# Nanobody variants against an FeS cluster biogenesis protein

The target is an FeS cluster biogenesis domain-containing protein from Bacillales.

Target sequence: MNITFTETAIDRITPLLAGDDAVLNLVFDTEDCGCSVNGVPTLWIVSKANEEKLVAETNRFTLTYKAKDEIFFEENMTIDFHEKNKSYILKSNNQIYNASMSLINKR

Starting nanobody, numbered sequentially along the chain: EVQLVESGGGLVQPGGSLTLSCAASGFTFRDYVMAWYRQAPGKKRELVAFIDGDGYTDYMDSVKGRFTISRDNAKNSVYLQMNSLRAEDTAVYYCAAQEYAFLSPSWGQGTLVTVSS

All structures and binding effects described here are computed predictions, not measurements.

## 1. Tyr56 to Asn, Tyr100 to Asn

The binder's Tyr56, in CDR2, hydrogen-bonds to target Asp80 and rests against His82 and Ile89. Its Tyr100, in CDR3, forms a backbone-to-backbone hydrogen bond with target Ala99 and contacts Ala99 and Ser100.

The variant scores about level with the start, which remains the incumbent. Asn56 only grazes the target and neighboring CDR2 hydrogen bonds disappear, but Asn100 keeps the backbone bond. New contacts from binder Phe50 to target Ile89 and binder Asp58 to target Lys91 may offset the losses.

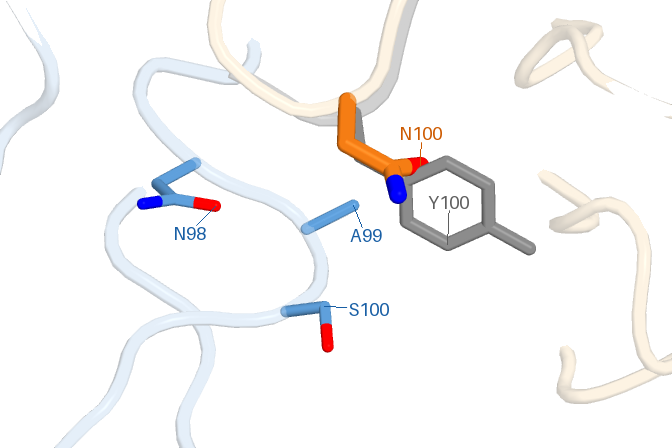
Tyr100 to Asn, with the old side chain gray, the new one orange, and target Asn98, Ala99 and Ser100 blue. In every panel, a dashed line is a polar contact in that particular model; the text goes by what most predictions agree on, which may be fewer bonds.

## 2. Ala35 to Val, Asp58 to Lys, Leu103 to Asn

Ala35, in CDR1, has no lasting target contact. Asp58 forms a salt bridge with target Lys91, while Leu103 lies against target Phe28 and Tyr97.

The mutations are predicted to destabilize the complex greatly, leaving no reliable binding arrangement. Charge repulsion at target Lys91 and a polar amide against aromatic rings are both plausible causes.

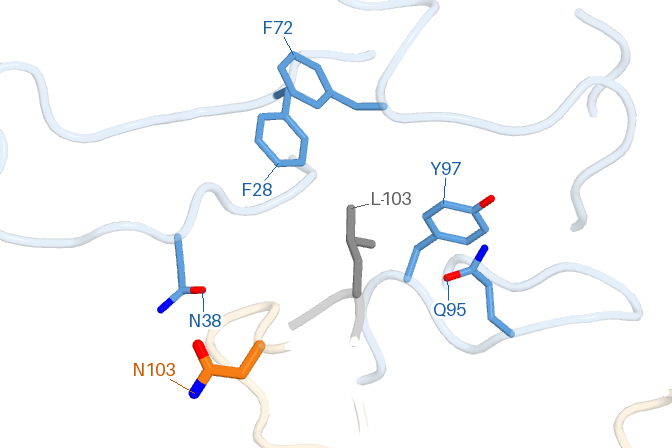
Leu103 to Asn, overlaid on the incumbent's pose near target Phe28, Phe72 and Tyr97.

## 3. Tyr56 to Gln, Phe102 to Gln

Glutamines replace Tyr56, the partner of target Asp80, and Phe102, which touches target Asn38.

This is a much poorer predicted binder and cannot be placed with confidence. Losing two rings may remove too much contact surface, although variant 1 tolerates the loss of Tyr56.

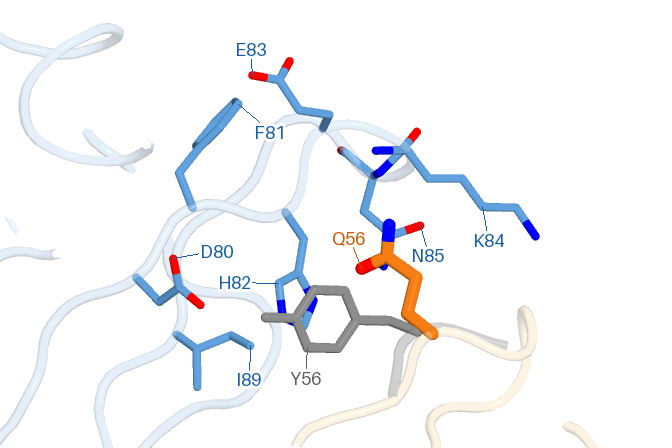
Tyr56 to Gln beside target Asp80, His82 and Ile89.

## 4. Tyr56 to Phe, Tyr100 to Phe

Both tyrosines lose their hydroxyl: Tyr56, which hydrogen-bonds to target Asp80, and Tyr100, which lies along target Ala99 and Ser100.

The variant scores far below the incumbent, with an uncertain binding mode. Phe56 cannot hydrogen-bond through its side chain, but variant 1 also loses that bond, so the contacts leave this drop unexplained.

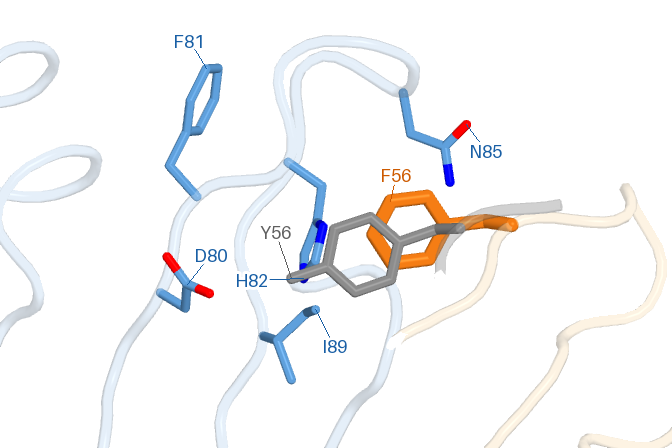
Tyr56 to Phe near target Asp80, His82 and Ile89.

## 5. Asp52 to Phe, Leu103 to Phe

Asp52, in CDR2, hydrogen-bonds to target His82. Leu103, in CDR3, meets target Phe28 and Tyr97.

The pair is predicted to stabilize the complex substantially, and the variant becomes the incumbent. Phe52 spans target His82, Ile89 and Ala99, while Phe103 lies along target Gln95, Ile96 and Tyr97. Binder Asp54 switches its hydrogen bond from target Asn85 to His82. The partly nonpolar patch facing position 52 probably suits a hydrophobic group better than a carboxylate, though neither mutation is tested alone.

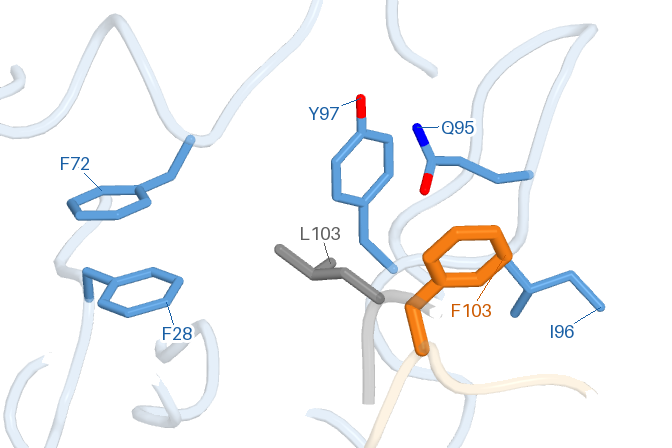
Leu103 to Phe among target Phe28, Gln95, Ile96 and Tyr97.

## 6. Phe52 to Leu, Gln98 to His, Glu99 to Ala

Phe52 covers target His82, Ile89 and Ala99. In CDR3, Gln98 touches target Ile96 and hydrogen-bonds to its backbone, while binder Glu99 has no steady partner.

The result falls far below the incumbent. Leu52 retains only target His82, and His98 touches target Ile96 without the hydrogen bond. Either loss could contribute; histidine may be unable to reproduce glutamine's bonding geometry.

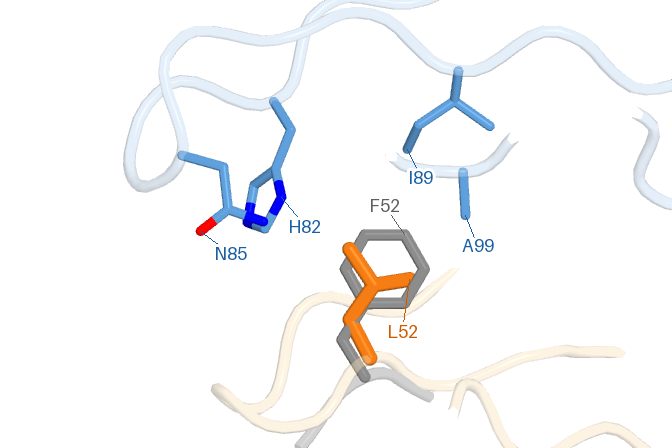
Phe52 to Leu facing target His82, Ile89 and Ala99.

## 7. Phe52 to His, Tyr100 to Phe

Both original residues contact target Ala99, and binder Phe52 also reaches target His82 and Ile89.

Predicted binding is much poorer, and no dependable pose emerges. Histidine may be too polar for the patch around target Ile89, but its effect cannot be separated from that of Phe100.

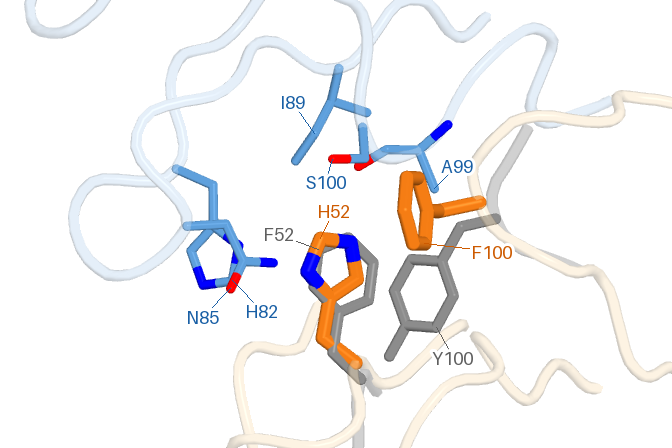
Phe52 to His and Tyr100 to Phe, with target His82, Ile89, Ala99 and Ser100.

## 8. Gln98 to His, Tyr100 to Phe

These CDR3 residues both hydrogen-bond to the target's backbone, Gln98 at Ile96 and Tyr100 at Ala99.

Changing them is predicted to destabilize the complex sharply. Phe100 preserves the tyrosine's contacts, but His98 loses its hydrogen bond and binder Phe102 leaves target Val40. Together with variant 6, this suggests that the glutamine's bond matters, without isolating it.

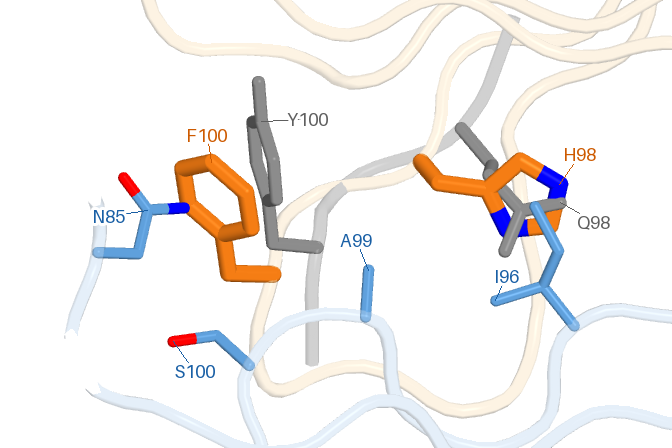
Gln98 to His and Tyr100 to Phe alongside target Ile96, Ala99 and Ser100.

## 9. Phe50 to Glu, Phe52 to Glu

Phe50 sits against target Lys91 and Ile96, and nearby Phe52 against target His82, Ile89 and Ala99.

The variant scores far below the incumbent and has no trustworthy placement. Even with a lysine nearby, burying two carboxylates against the target's isoleucines would probably carry a large desolvation cost.

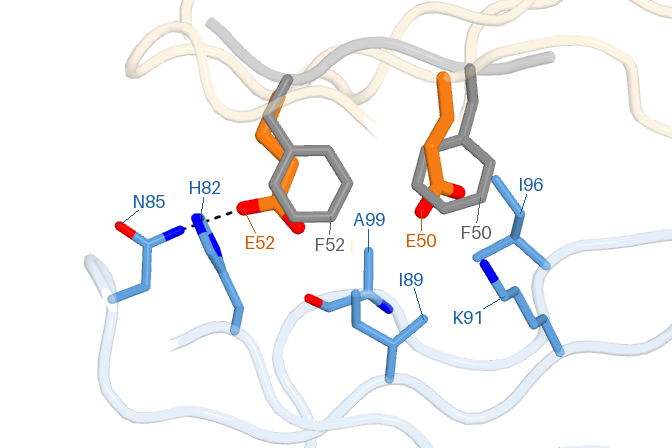
Phe50 to Glu and Phe52 to Glu opposite target His82, Ile89, Lys91 and Ile96.

## 10. Tyr56 to Ala, Tyr100 to Phe

Tyr56 engages target Asp80, His82 and Ile89, while Tyr100 adjoins target Ala99 and Ser100.

This is a far poorer predicted binder, and its pose is unresolved. Alanine may leave too little side chain at position 56. However, every variant containing Phe100 has dropped steeply, so that mutation is also suspect.

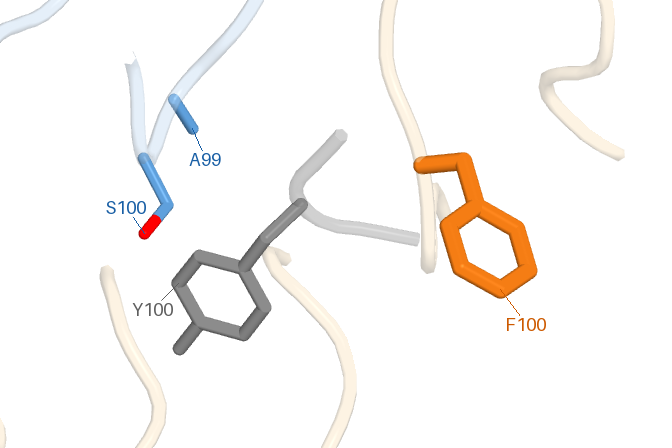
Tyr100 to Phe, superimposed on the incumbent's pose beside target Ala99 and Ser100.

## 11. Phe52 to Tyr, Asp54 to Glu, Tyr56 to Asp

All three residues meet target His82. Phe52 and Tyr56 also share target Ile89, and Asp54 touches target Lys84.

A large destabilization is predicted, despite new polar contacts. Tyr52 hydrogen-bonds to the backbone of target Ala99, and Asp56 bonds to target His82 and forms a salt bridge with Lys84. Glu54 makes only glancing contact. The gains apparently fail to repay the losses, which include both contacts with target Ile89 and the bond to Asp80.

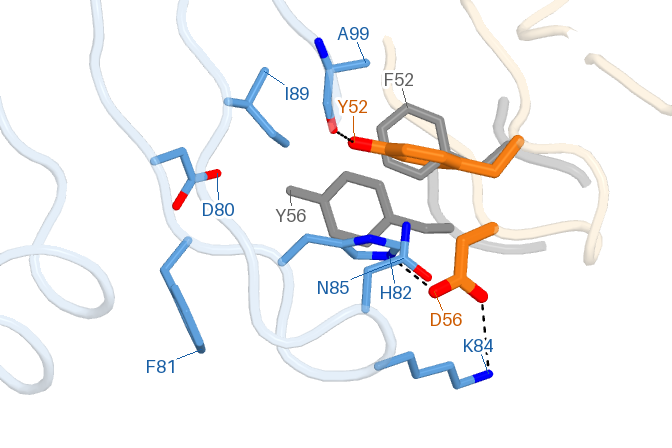
Phe52 to Tyr and Tyr56 to Asp around target Asp80, His82, Lys84, Ile89 and Ala99.

## 12. Phe52 to Asn, Tyr56 to Lys

These mutations replace the two CDR2 rings that cover target His82 and Ile89.

The variant lands far below the incumbent, without a credible docked arrangement. Lysine could in principle pair with target Asp80, but losing nonpolar coverage probably outweighs any such benefit.

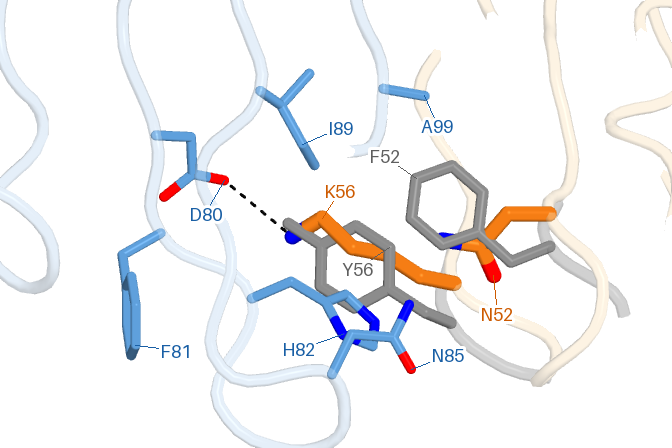
Phe52 to Asn and Tyr56 to Lys near target Asp80, His82 and Ile89.

## 13. Ala101 to Arg, Phe102 to Ser

In CDR3, Ala101 only brushes target Val40 and Asn98, while Phe102 leans on target Val40.

The variant is a better predicted binder and takes over as incumbent. Arg101 rests against target Ser100, and binder Ser102 lightly touches target Ile96 and Tyr97. A ring at position 102 thus appears dispensable here. Arginine's longer reach may help, though either mutation could supply the gain.

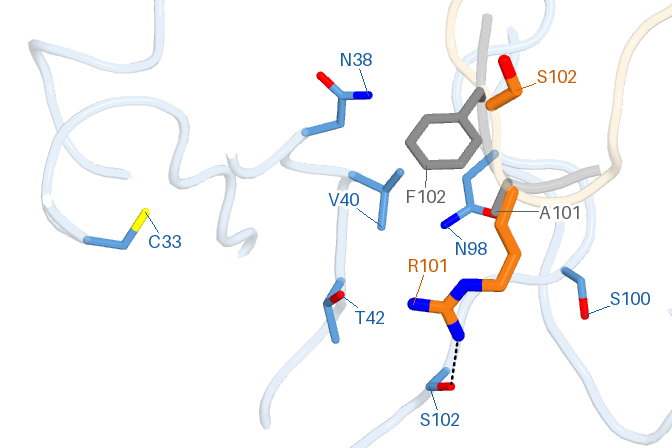
Ala101 to Arg and Phe102 to Ser, with target Asn38, Val40, Asn98 and Ser100.

## 14. Phe52 to Ile, Gln98 to Val, Phe103 to Gly

In the new incumbent, Phe52 still covers the patch around target Ile89, Gln98 bonds to the backbone of target Ile96, and Phe103 contacts target Phe28, Pro41 and Tyr97.

The trio is predicted to destabilize the complex severely, and the binder's position becomes uncertain. Valine cannot make the glutamine's hydrogen bond and glycine has no side chain, so the drop need not come from Ile52.

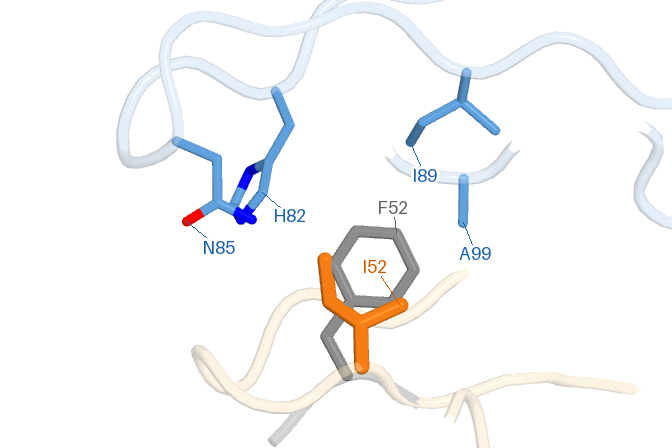
Phe52 to Ile, overlaid on the incumbent's pose by target His82, Ile89 and Ala99.

## 15. Asp54 to Arg, Arg101 to Lys

Asp54 hydrogen-bonds to target His82 and touches Lys84. Arg101 contacts target Ser100.

This variant scores below the incumbent. Lys101 gains hydrogen bonds to the target's Ser102 and Ser100 backbone, but Arg54 holds no steady contact. Losing the bond to target His82 and placing a positive charge near Lys84 may outweigh those gains.

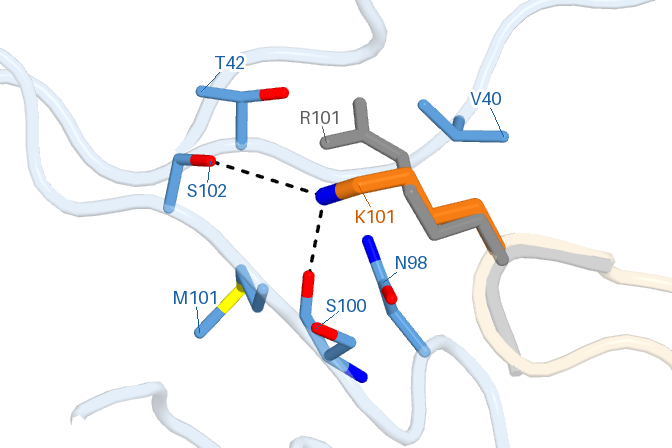
Arg101 to Lys next to target Asn98, Ser100 and Ser102.

## 16. Phe52 to Leu, Tyr100 to Leu, Phe103 to Met

Three aromatic residues change: Phe52 at target His82, Ile89 and Ala99, Tyr100 at target Ala99, and Phe103 at target Phe28, Pro41 and Tyr97.

The combination is predicted to stabilize the complex and becomes the incumbent. Leu52 only skims its patch, Leu100 keeps the backbone bond and touches target Ser100, and Met103 nestles against target Phe28 and Tyr97. Elsewhere, framework Leu47 gains contact with target Gln95, Asp54 adds a backbone hydrogen bond with target Lys84, and Gln98 closes against target Ile96. Flexible side chains may let the whole binder settle better. Leu52 also appears in the much poorer variant 6, so it may be merely tolerated.

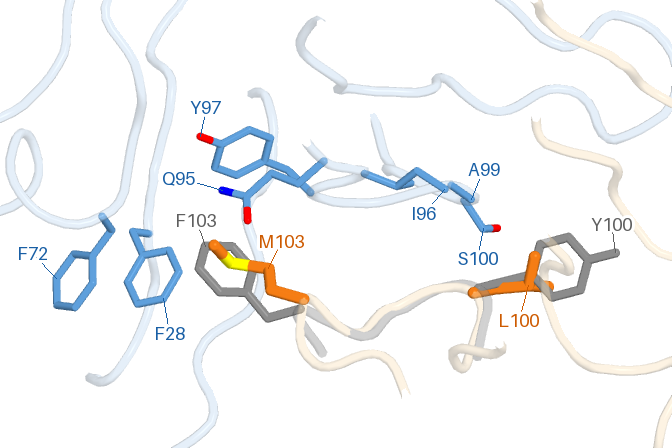
Tyr100 to Leu and Phe103 to Met, with target Phe28, Tyr97, Ala99 and Ser100.

## The resulting design and the target's preferences

Variant 16 is the best overall and a far better predicted binder than the start. It carries Asp52 to Leu, Tyr100 to Leu, Ala101 to Arg, Phe102 to Ser and Leu103 to Met.

Final sequence: EVQLVESGGGLVQPGGSLTLSCAASGFTFRDYVMAWYRQAPGKKRELVAFILGDGYTDYMDSVKGRFTISRDNAKNSVYLQMNSLRAEDTAVYYCAAQELRSMSPSWGQGTLVTVSS

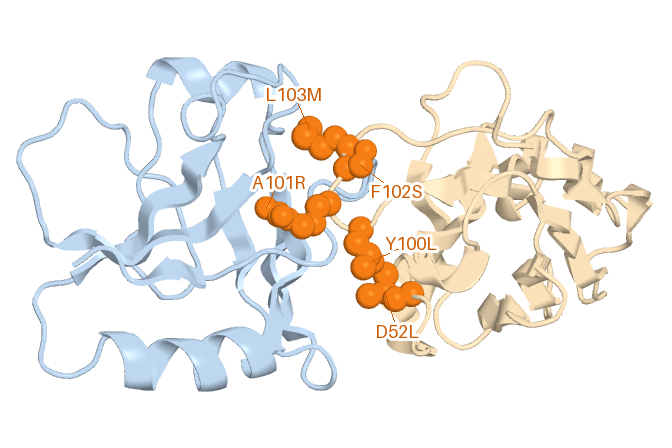
The final complex, with the target pale blue, the binder pale orange and side chains that differ from the start as orange spheres.

In CDR2, the predictions favor hydrophobic side chains at positions 50 and 52: Phe50 against target Lys91 and Ile96, and Phe or Leu near target Ile89. Around them, Asp54 bonds to target His82, Tyr56 to target Asp80, and Asp58 pairs with target Lys91. Asparagine is the only replacement at position 56 seen in a variant that holds level. Framework Leu47 extends the modelled interface along target Asn93 to Gln95.

In CDR3, they favor Gln98 for its bond to the backbone of target Ile96, and a sizable nonpolar residue at 103 against target Phe28 and Tyr97. Position 100 bonds to target Ala99 through its backbone and needs no ring, while Arg101 and Ser102 are favored as a pair.

The predictions disfavor variants with charged or polar residues at 50 and 52, positive charges at 54, 56 or 58, replacements for Gln98, Phe at 100, or Asn or Gly at 103. Because every variant combines mutations, each of these preferences is an inference.